# Fitting a minibinder to a PqqD family protein

A phenylalanine on one of the target's strands marks this site, with a second phenylalanine and an arginine close by. The target is a PqqD family protein from Mucilaginibacter, possibly just one domain of it. The binder, a 90-residue miniprotein, meets it mainly through helices 3 and 4.

Target sequence: MEPFLLNVGKRTYKVIPSVTNQTTFSVINYSSFYTIARLTEGYWEIVEHRFGDHSIPLQEIGRHIEEHCKLS

Starting binder: SNMSPEEAIRELRRLRREAERGDPEEIFNAVMDLAVENGVIAREFAESFRSRFAGYFELYRGGKISHRQLAILVKVVIDVVIDAAEEKAQ

The predicted pose of the binder on its target:
Amino acid sequence: MEPFLLNVGKRTYKVIPSVTNQTTFSVINYSSFYTIARLTEGYWEIVEHRFGDHSIPLQEIGRHIEEHCKLS
Amino acid sequence: SNMSPEEAIRELRRLRREAERGDPEEIFNAVMDLAVENGVIAREFAESFRSRFAGYFELYRGGKISHRQLAILVKVVIDVVIDAAEEKAQ
């Protein structure tokens, strides 16, 4: 459950796993706040766009989360 | 109370050091107020954090997350706000 950092491209994201839902993660940087969810292996969606623009590297971020958390 | 970016960063770092031994909710609110009052983040961005953290404070009050876990989450927000203050200082 502990938050972690991901470096994806030129950006660093702070990732907060959901306390109650193993498929859901908050993804944050200084200018954006997204909630993303894993639909199935390798397929992610934005379930909530709280703040920021729409252009994040969603599937790449999702892949890094899968590696960090050893999801499979 | 307009702080320079450097003053804001210094205060944010002080609040960050206090997060684990203090009251994380009080610290969170102080961080949000400081950030919005000094233009470090937009009010709408702060509202995103307030909405998410309302849920964390409920979990904490219900005993579903520990004080340490809540403090860690608050530190994440403080780090985001520090990053934003550093961007504005450039």

Every structure here is computed, and every outcome is inferred from those structures without any measurement. Each variant is built on and compared with the template, meaning the best design so far. Edits always belong to the binder.

## Helix 3 beside target R50

Q: What do S48G and S51D do together?

A: Predicted binding is much weaker, and the variant has no reliable placement on the target. In helix 3 of the template, S48 rests against target F33 and R50 and hydrogen-bonds to the R50 backbone, while S51 also hydrogen-bonds to R50. Aspartate could suit an arginine, so the likelier culprit is glycine, which has no side chain and tends to loosen helices.

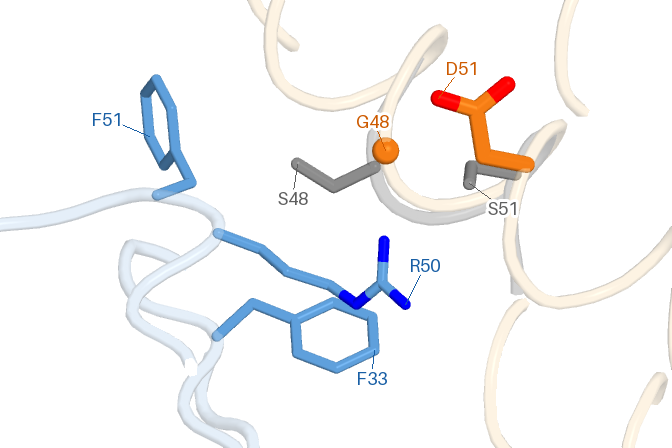
S48G and S51D, laid onto the template's pose near target F33, R50 and F51, with old side chains gray, new ones orange and target residues blue. Dashes in these pictures mark polar contacts in a single prediction; the text follows the consensus of the predictions, so the two can differ.

## Helix 4, from target E2 to Y30

Q: How does the binder respond to R68E, D79Q and V80M?

A: The modelled interaction gets far weaker, leaving the pose uncertain. Template R68 forms a salt bridge with target E2, D79 grazes K14, and V80 sits against K14 and I28. Glutamate may repel E2, or methionine may crowd the strands, but the edits cannot be separated.

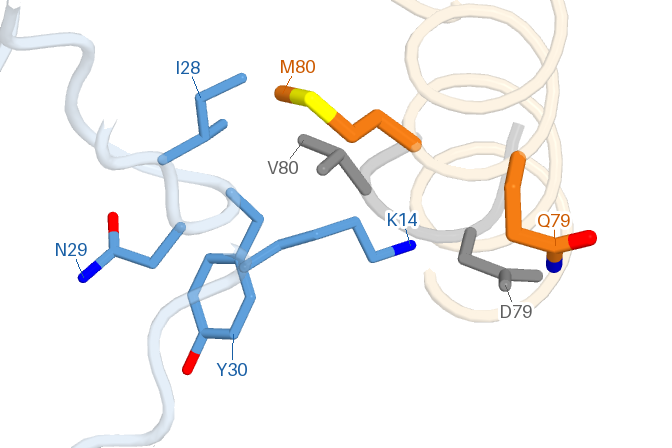
V80M and D79Q with target K14, I28, N29 and Y30.

Q: What happens with L73F alone?

A: The predicted effect is strongly negative, and no dependable pose emerges. L73 touches target I16 in the template. Phenylalanine is also hydrophobic, so the size or shape of its rigid ring is the probable difficulty.

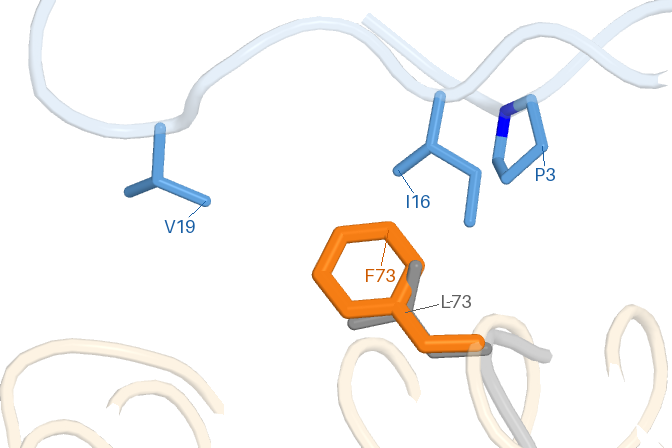
L73F with target P3, I16 and V19.

Q: And A84V with E87D?

A: This pair is predicted to diminish binding sharply, with no trustworthy docked arrangement. Both positions face target Y30, which A84 brushes and E87 lies against. Branched valine may fit poorly in the helix, while aspartate shortens the reach toward the ring; either could matter.

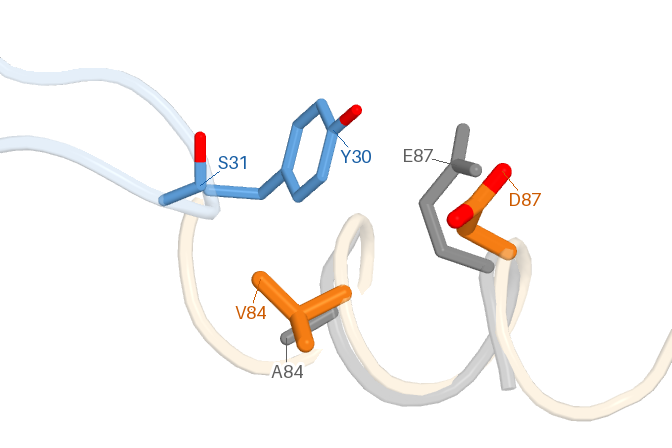
E87D and A84V, laid onto the template's pose, by target Y30 and S31.

Q: What follows from V76K?

A: Predicted binding is far weaker, and the binder's position becomes unclear. V76 nestles among target P3, K14 and I16. Lysine probably brings a long, charged chain into a largely nonpolar spot, next to the positive charge of K14.

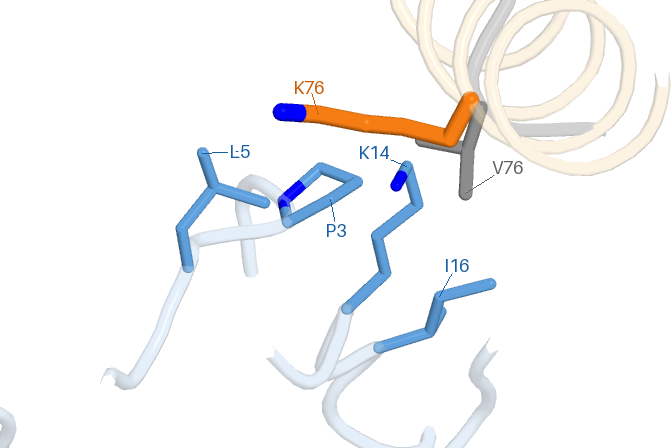
V76K among target P3, L5, K14 and I16.

Q: What does R68H change?

A: Predicted binding is about the same, and the template stays. The salt bridge to target E2 disappears, and the shorter, mostly neutral histidine finds no lasting partner. That bridge seems to contribute little.

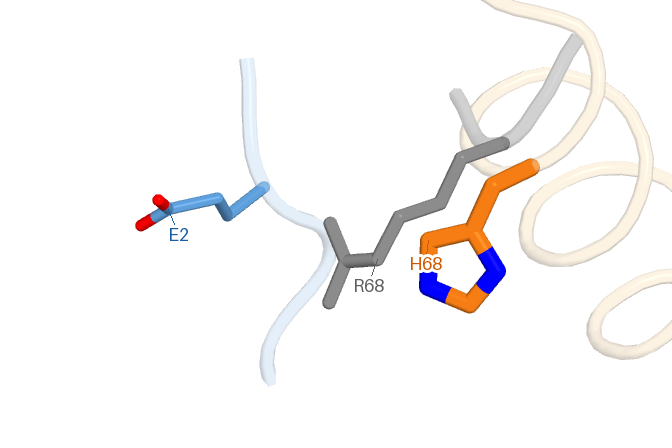
R68H beside target E2.

## The aromatic patch and the neighboring strands

Q: In helix 3, what is the effect of F45H?

A: The predicted effect is positive, and this variant becomes the template. F45 contacts target Y30, S31, S32, F33 and F51, whereas H45 keeps only F51. The pose shifts, binder E44 leaves F51, and S48 loses its hydrogen bond to the target backbone. Lost contacts do not explain a gain, though the smaller, more polar ring may let the helices settle differently.

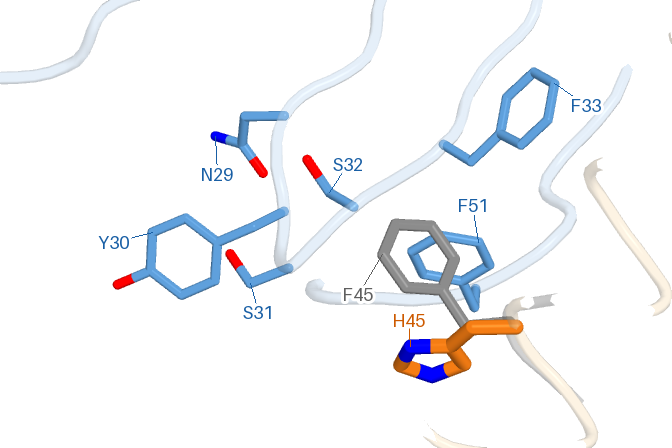
F45H with target N29, Y30, S31, S32, F33 and F51.

Q: How do S51E and R52L fare?

A: The modelled interaction gets much stronger, and both edits are carried forward. S51 only skims target R50, but E51 forms a salt bridge with it. R52 hydrogen-bonds to target S26 and T35, pairs with E48 and touches F33 and R50, yet also holds its positive charge near that of R50. L52 keeps just the F33 contact, and the pose shifts again. Replacing repulsion with attraction plausibly outweighs the lost polar bonds, although neither edit is tested alone.

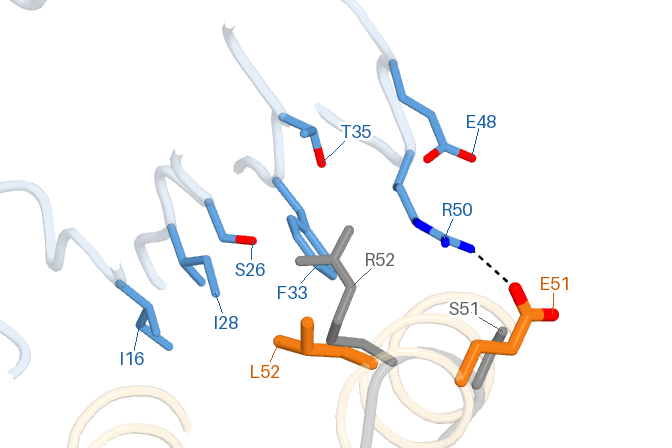
R52L and S51E with target I16, S26, I28, F33, T35, E48 and R50.

Q: In helix 4, what comes of L73G, D79T and E87K?

A: Predicted binding is much weaker, with no convincing pose. In this template L73 meets target P3 and I16, D79 lightly touches K14, and E87 lies on Y30 and hydrogen-bonds to it. Glycine removes the nonpolar side chain, and the other edits remove negative charge. Any of them could contribute.

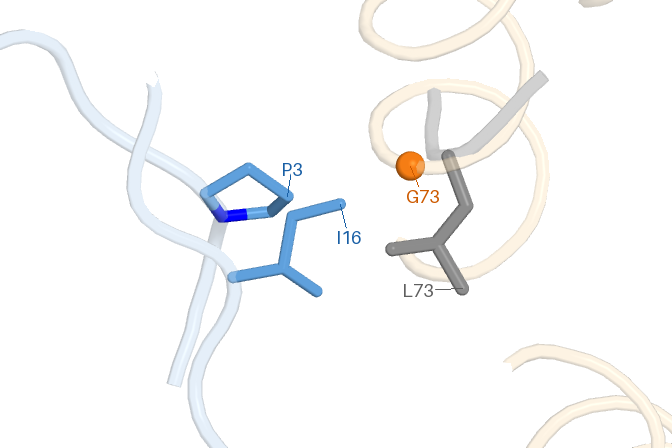
L73G near target P3 and I16.

Q: What about I41L, S48A and F53H?

A: The set is predicted to boost binding and enters the template. A48 touches target F33, R50 and F51, just as S48 does. Neither loop position 41 nor helix 3 position 53 holds a regular target contact before or after. Elsewhere, binder V80 gains target N29, while L73 loses I16 and D83 loses Y30. Alanine favors helices and suits aromatic neighbors, but the contacts do not single out a cause.

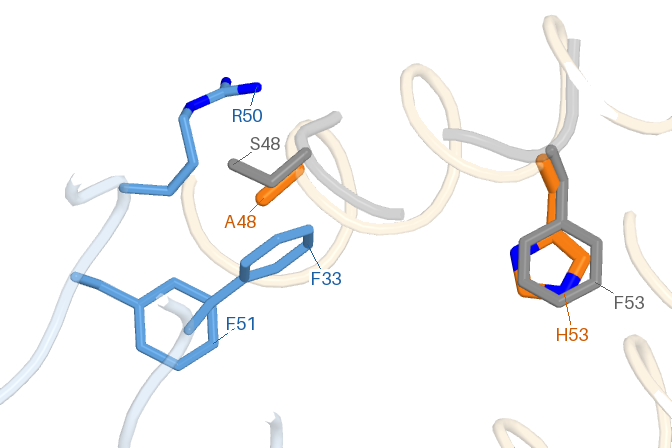
S48A and F53H, with target F33, R50 and F51.

## Around target Y30

Q: What is the result of E51Q, D83S and A84F?

A: The modelled interaction weakens greatly, and the variant cannot be placed with confidence. The edits take away the charges behind the salt bridges from E51 to target R50 and from D83 to target K14. They also put a large ring where A84 meets Y30. Lost attraction and crowding are both plausible.

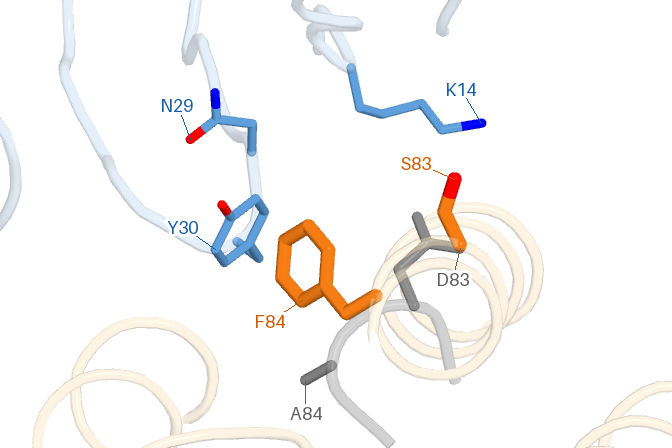
A84F and D83S near target K14, N29 and Y30.

Q: What does E87D do by itself?

A: The predicted effect is roughly neutral, so E87 stays. D87 keeps the contact with target Y30 and adds a hydrogen bond. Binder D83 also reaches Y30, while R68 loses its bridge to E2. Either acid seems acceptable, which points to valine in the earlier A84V and E87D pair, although that template was different.

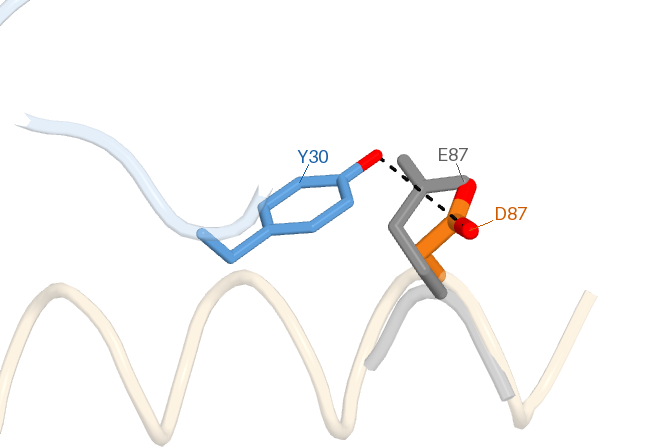
E87D beside target Y30.

Q: And A84M by itself?

A: Predicted binding is far weaker. M84 still meets target Y30 and extends to F51, but binder V80 loses N29 and Y30. The longer side chain may prop helix 4 away from the surface. This fits the variants containing A84V and A84F, and shows that a new contact can cost more than it brings.

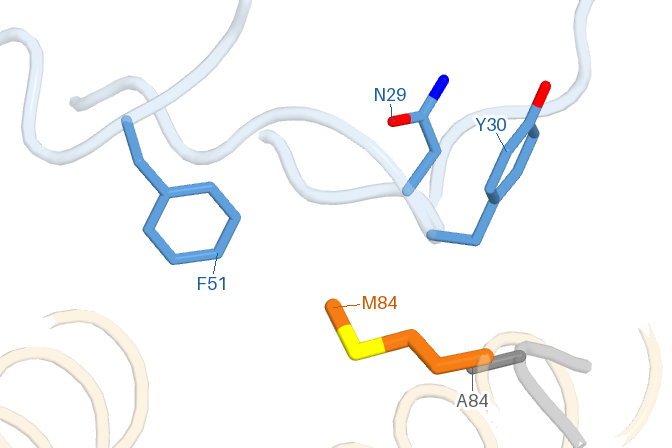
A84M with target N29, Y30 and F51.

## The target loops at E2, P3 and V19

Q: What do the conservative edits Y56F, L59V and R68K do?

A: Their predicted effect is negative. In helix 3, Y56 grazes target I16 and S26, while F56 sits more fully on I16; V59 keeps the V19 contact of L59. K68 drops the bridge to E2, while binder L73 gains P3 and D83 gains Y30. Since R68H loses that bridge without a predicted cost, the edits at 56 and 59 are the likelier causes, though the contacts do not show why.

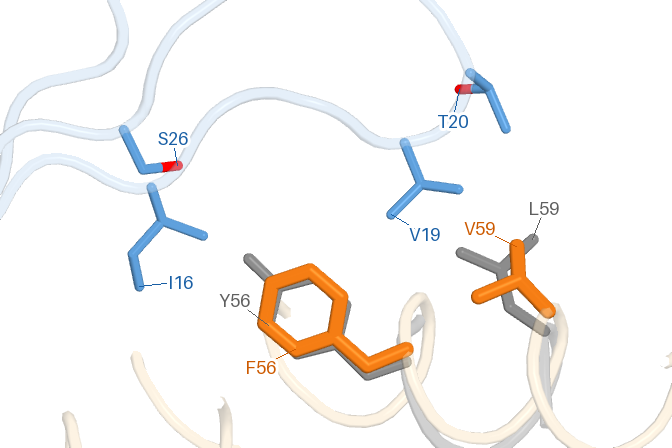
L59V and Y56F with target I16, V19, T20 and S26.

Q: How do H45Q, I65Y and I72H compare with the template?

A: They are predicted to diminish binding severely, and no clear pose remains. Template H45 touches target F51, loop residue I65 touches V19, and I72 in helix 4 touches P3. Glutamine gives up a ring, and the isoleucines give way to more polar aromatics that may suit valine and proline less well. The blame cannot be divided.

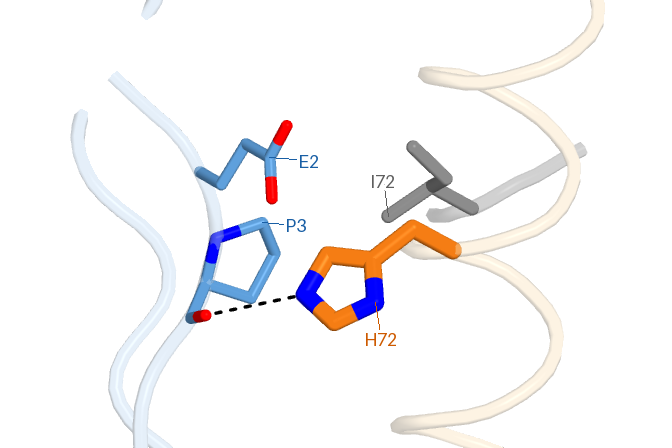
I72H near target E2 and P3.

Q: Where does R68Q leave the design?

A: The modelled interaction is essentially unchanged, and R68 is retained. Uncharged glutamine gives up the salt bridge with target E2 and makes no persistent contact instead. As with histidine, the bridge appears dispensable.

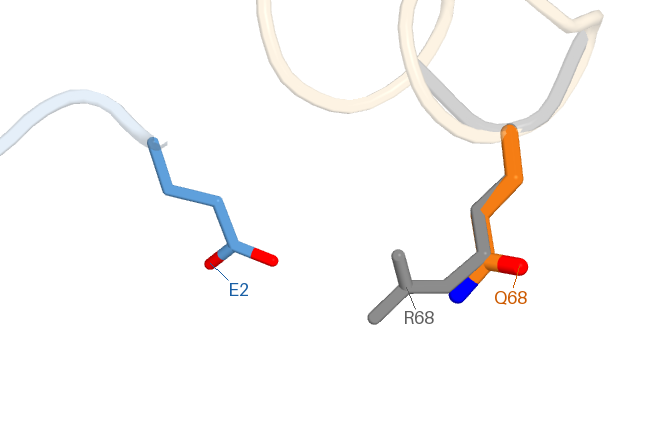
R68Q beside target E2.

## The surface formed by target I28 and F33

Q: What happens with E44Y, F49N and I65M?

A: Predicted binding falls a long way, and the pose is unresolved. In helix 3, E44 only brushes target R50, but F49 covers I28, F33 and F51. I65 lies against V19. Small, polar asparagine is a poor substitute for a ring on that hydrophobic surface, making F49N a suspect, though it is not isolated.

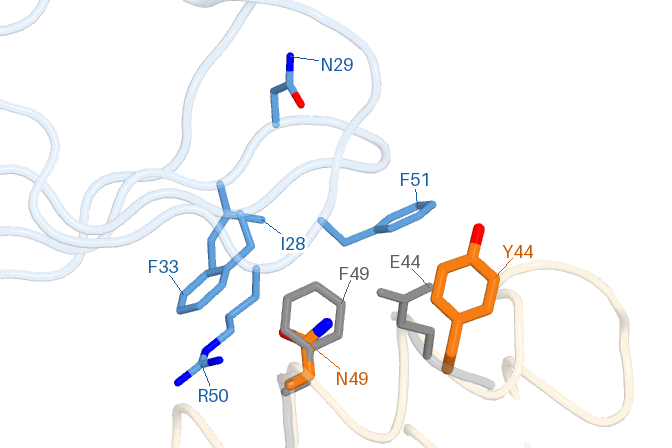
F49N and E44Y with target I28, N29, F33, R50 and F51.

Q: What is the outcome of H45K, A48I and F49T?

A: The predicted effect is heavily negative, with no credible placement. Template H45, A48 and F49 all touch target F51, and the latter two share F33. Lysine adds positive charge to the region of R50, isoleucine adds bulk, and threonine removes a ring. Each could disturb the patch.

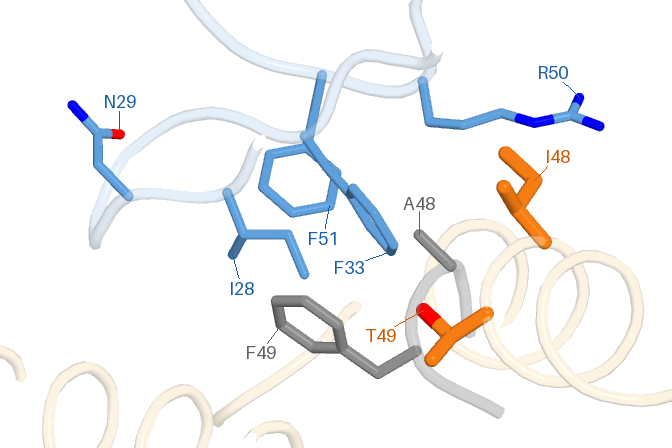
F49T and A48I with target I28, N29, F33, R50 and F51.

Q: What do F49V, L52V and V76A do?

A: The modelled interaction gets much weaker, and the binder finds no well-defined position. All these edits stay hydrophobic but shrink a contacting side chain: F49 on target I28, F33 and F51, L52 on F33, and V76 on P3, K14 and I16. Together they probably leave the interface underfilled.

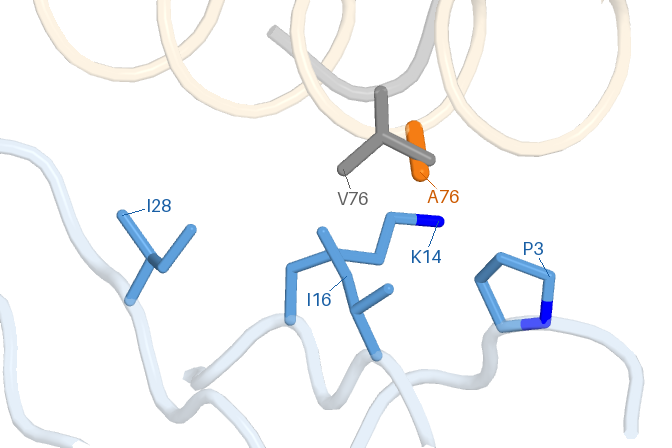
V76A among target P3, K14, I16 and I28.

## What this target wants

The best design carries I41L, F45H, S48A, S51E, R52L and F53H. Its predicted binding is far stronger than that of the starting binder, and its interface is modelled with confidence.

Final binder: SNMSPEEAIRELRRLRREAERGDPEEIFNAVMDLAVENGVLAREHAEAFRELHAGYFELYRGGKISHRQLAILVKVVIDVVIDAAEEKAQ

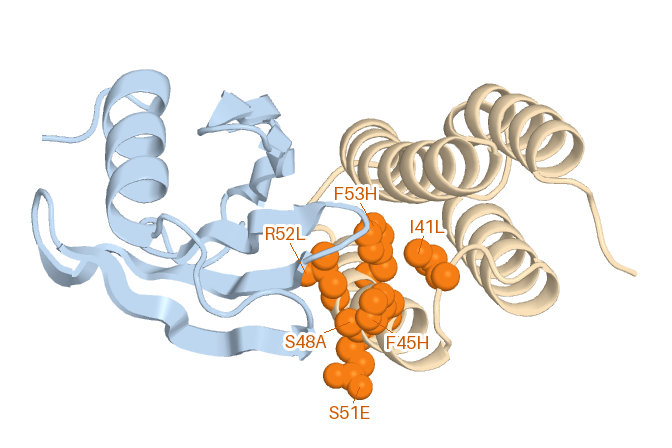
The whole final complex, with the target pale blue, the binder pale orange and side chains that differ from the start as orange spheres.

On helix 3, the predictions favor close cover of target I28, F33 and F51: histidine at 45, a small alanine at 48, a large hydrophobic ring at 49 and leucine at 52. Near target R50, they favor glutamate at 51 together with an uncharged residue at 52. Apart from H45, these preferences come from grouped edits.

On helix 4, they favor moderately sized aliphatic residues at 72, 73, 76 and 80, along target P3, K14, I16 and I28. The best design also keeps D83 paired with target K14, and L59 and I65 against V19. Beside target Y30, position 84 does best as alanine, while 87 accepts either acid. Position 68 tolerates histidine or glutamine in place of arginine.

The predictions most clearly disfavor phenylalanine at 73, lysine at 76 and methionine at 84. With less certainty, they warn against glycine in the contacting helices, shrinking F49 and placing positive charge beside target R50.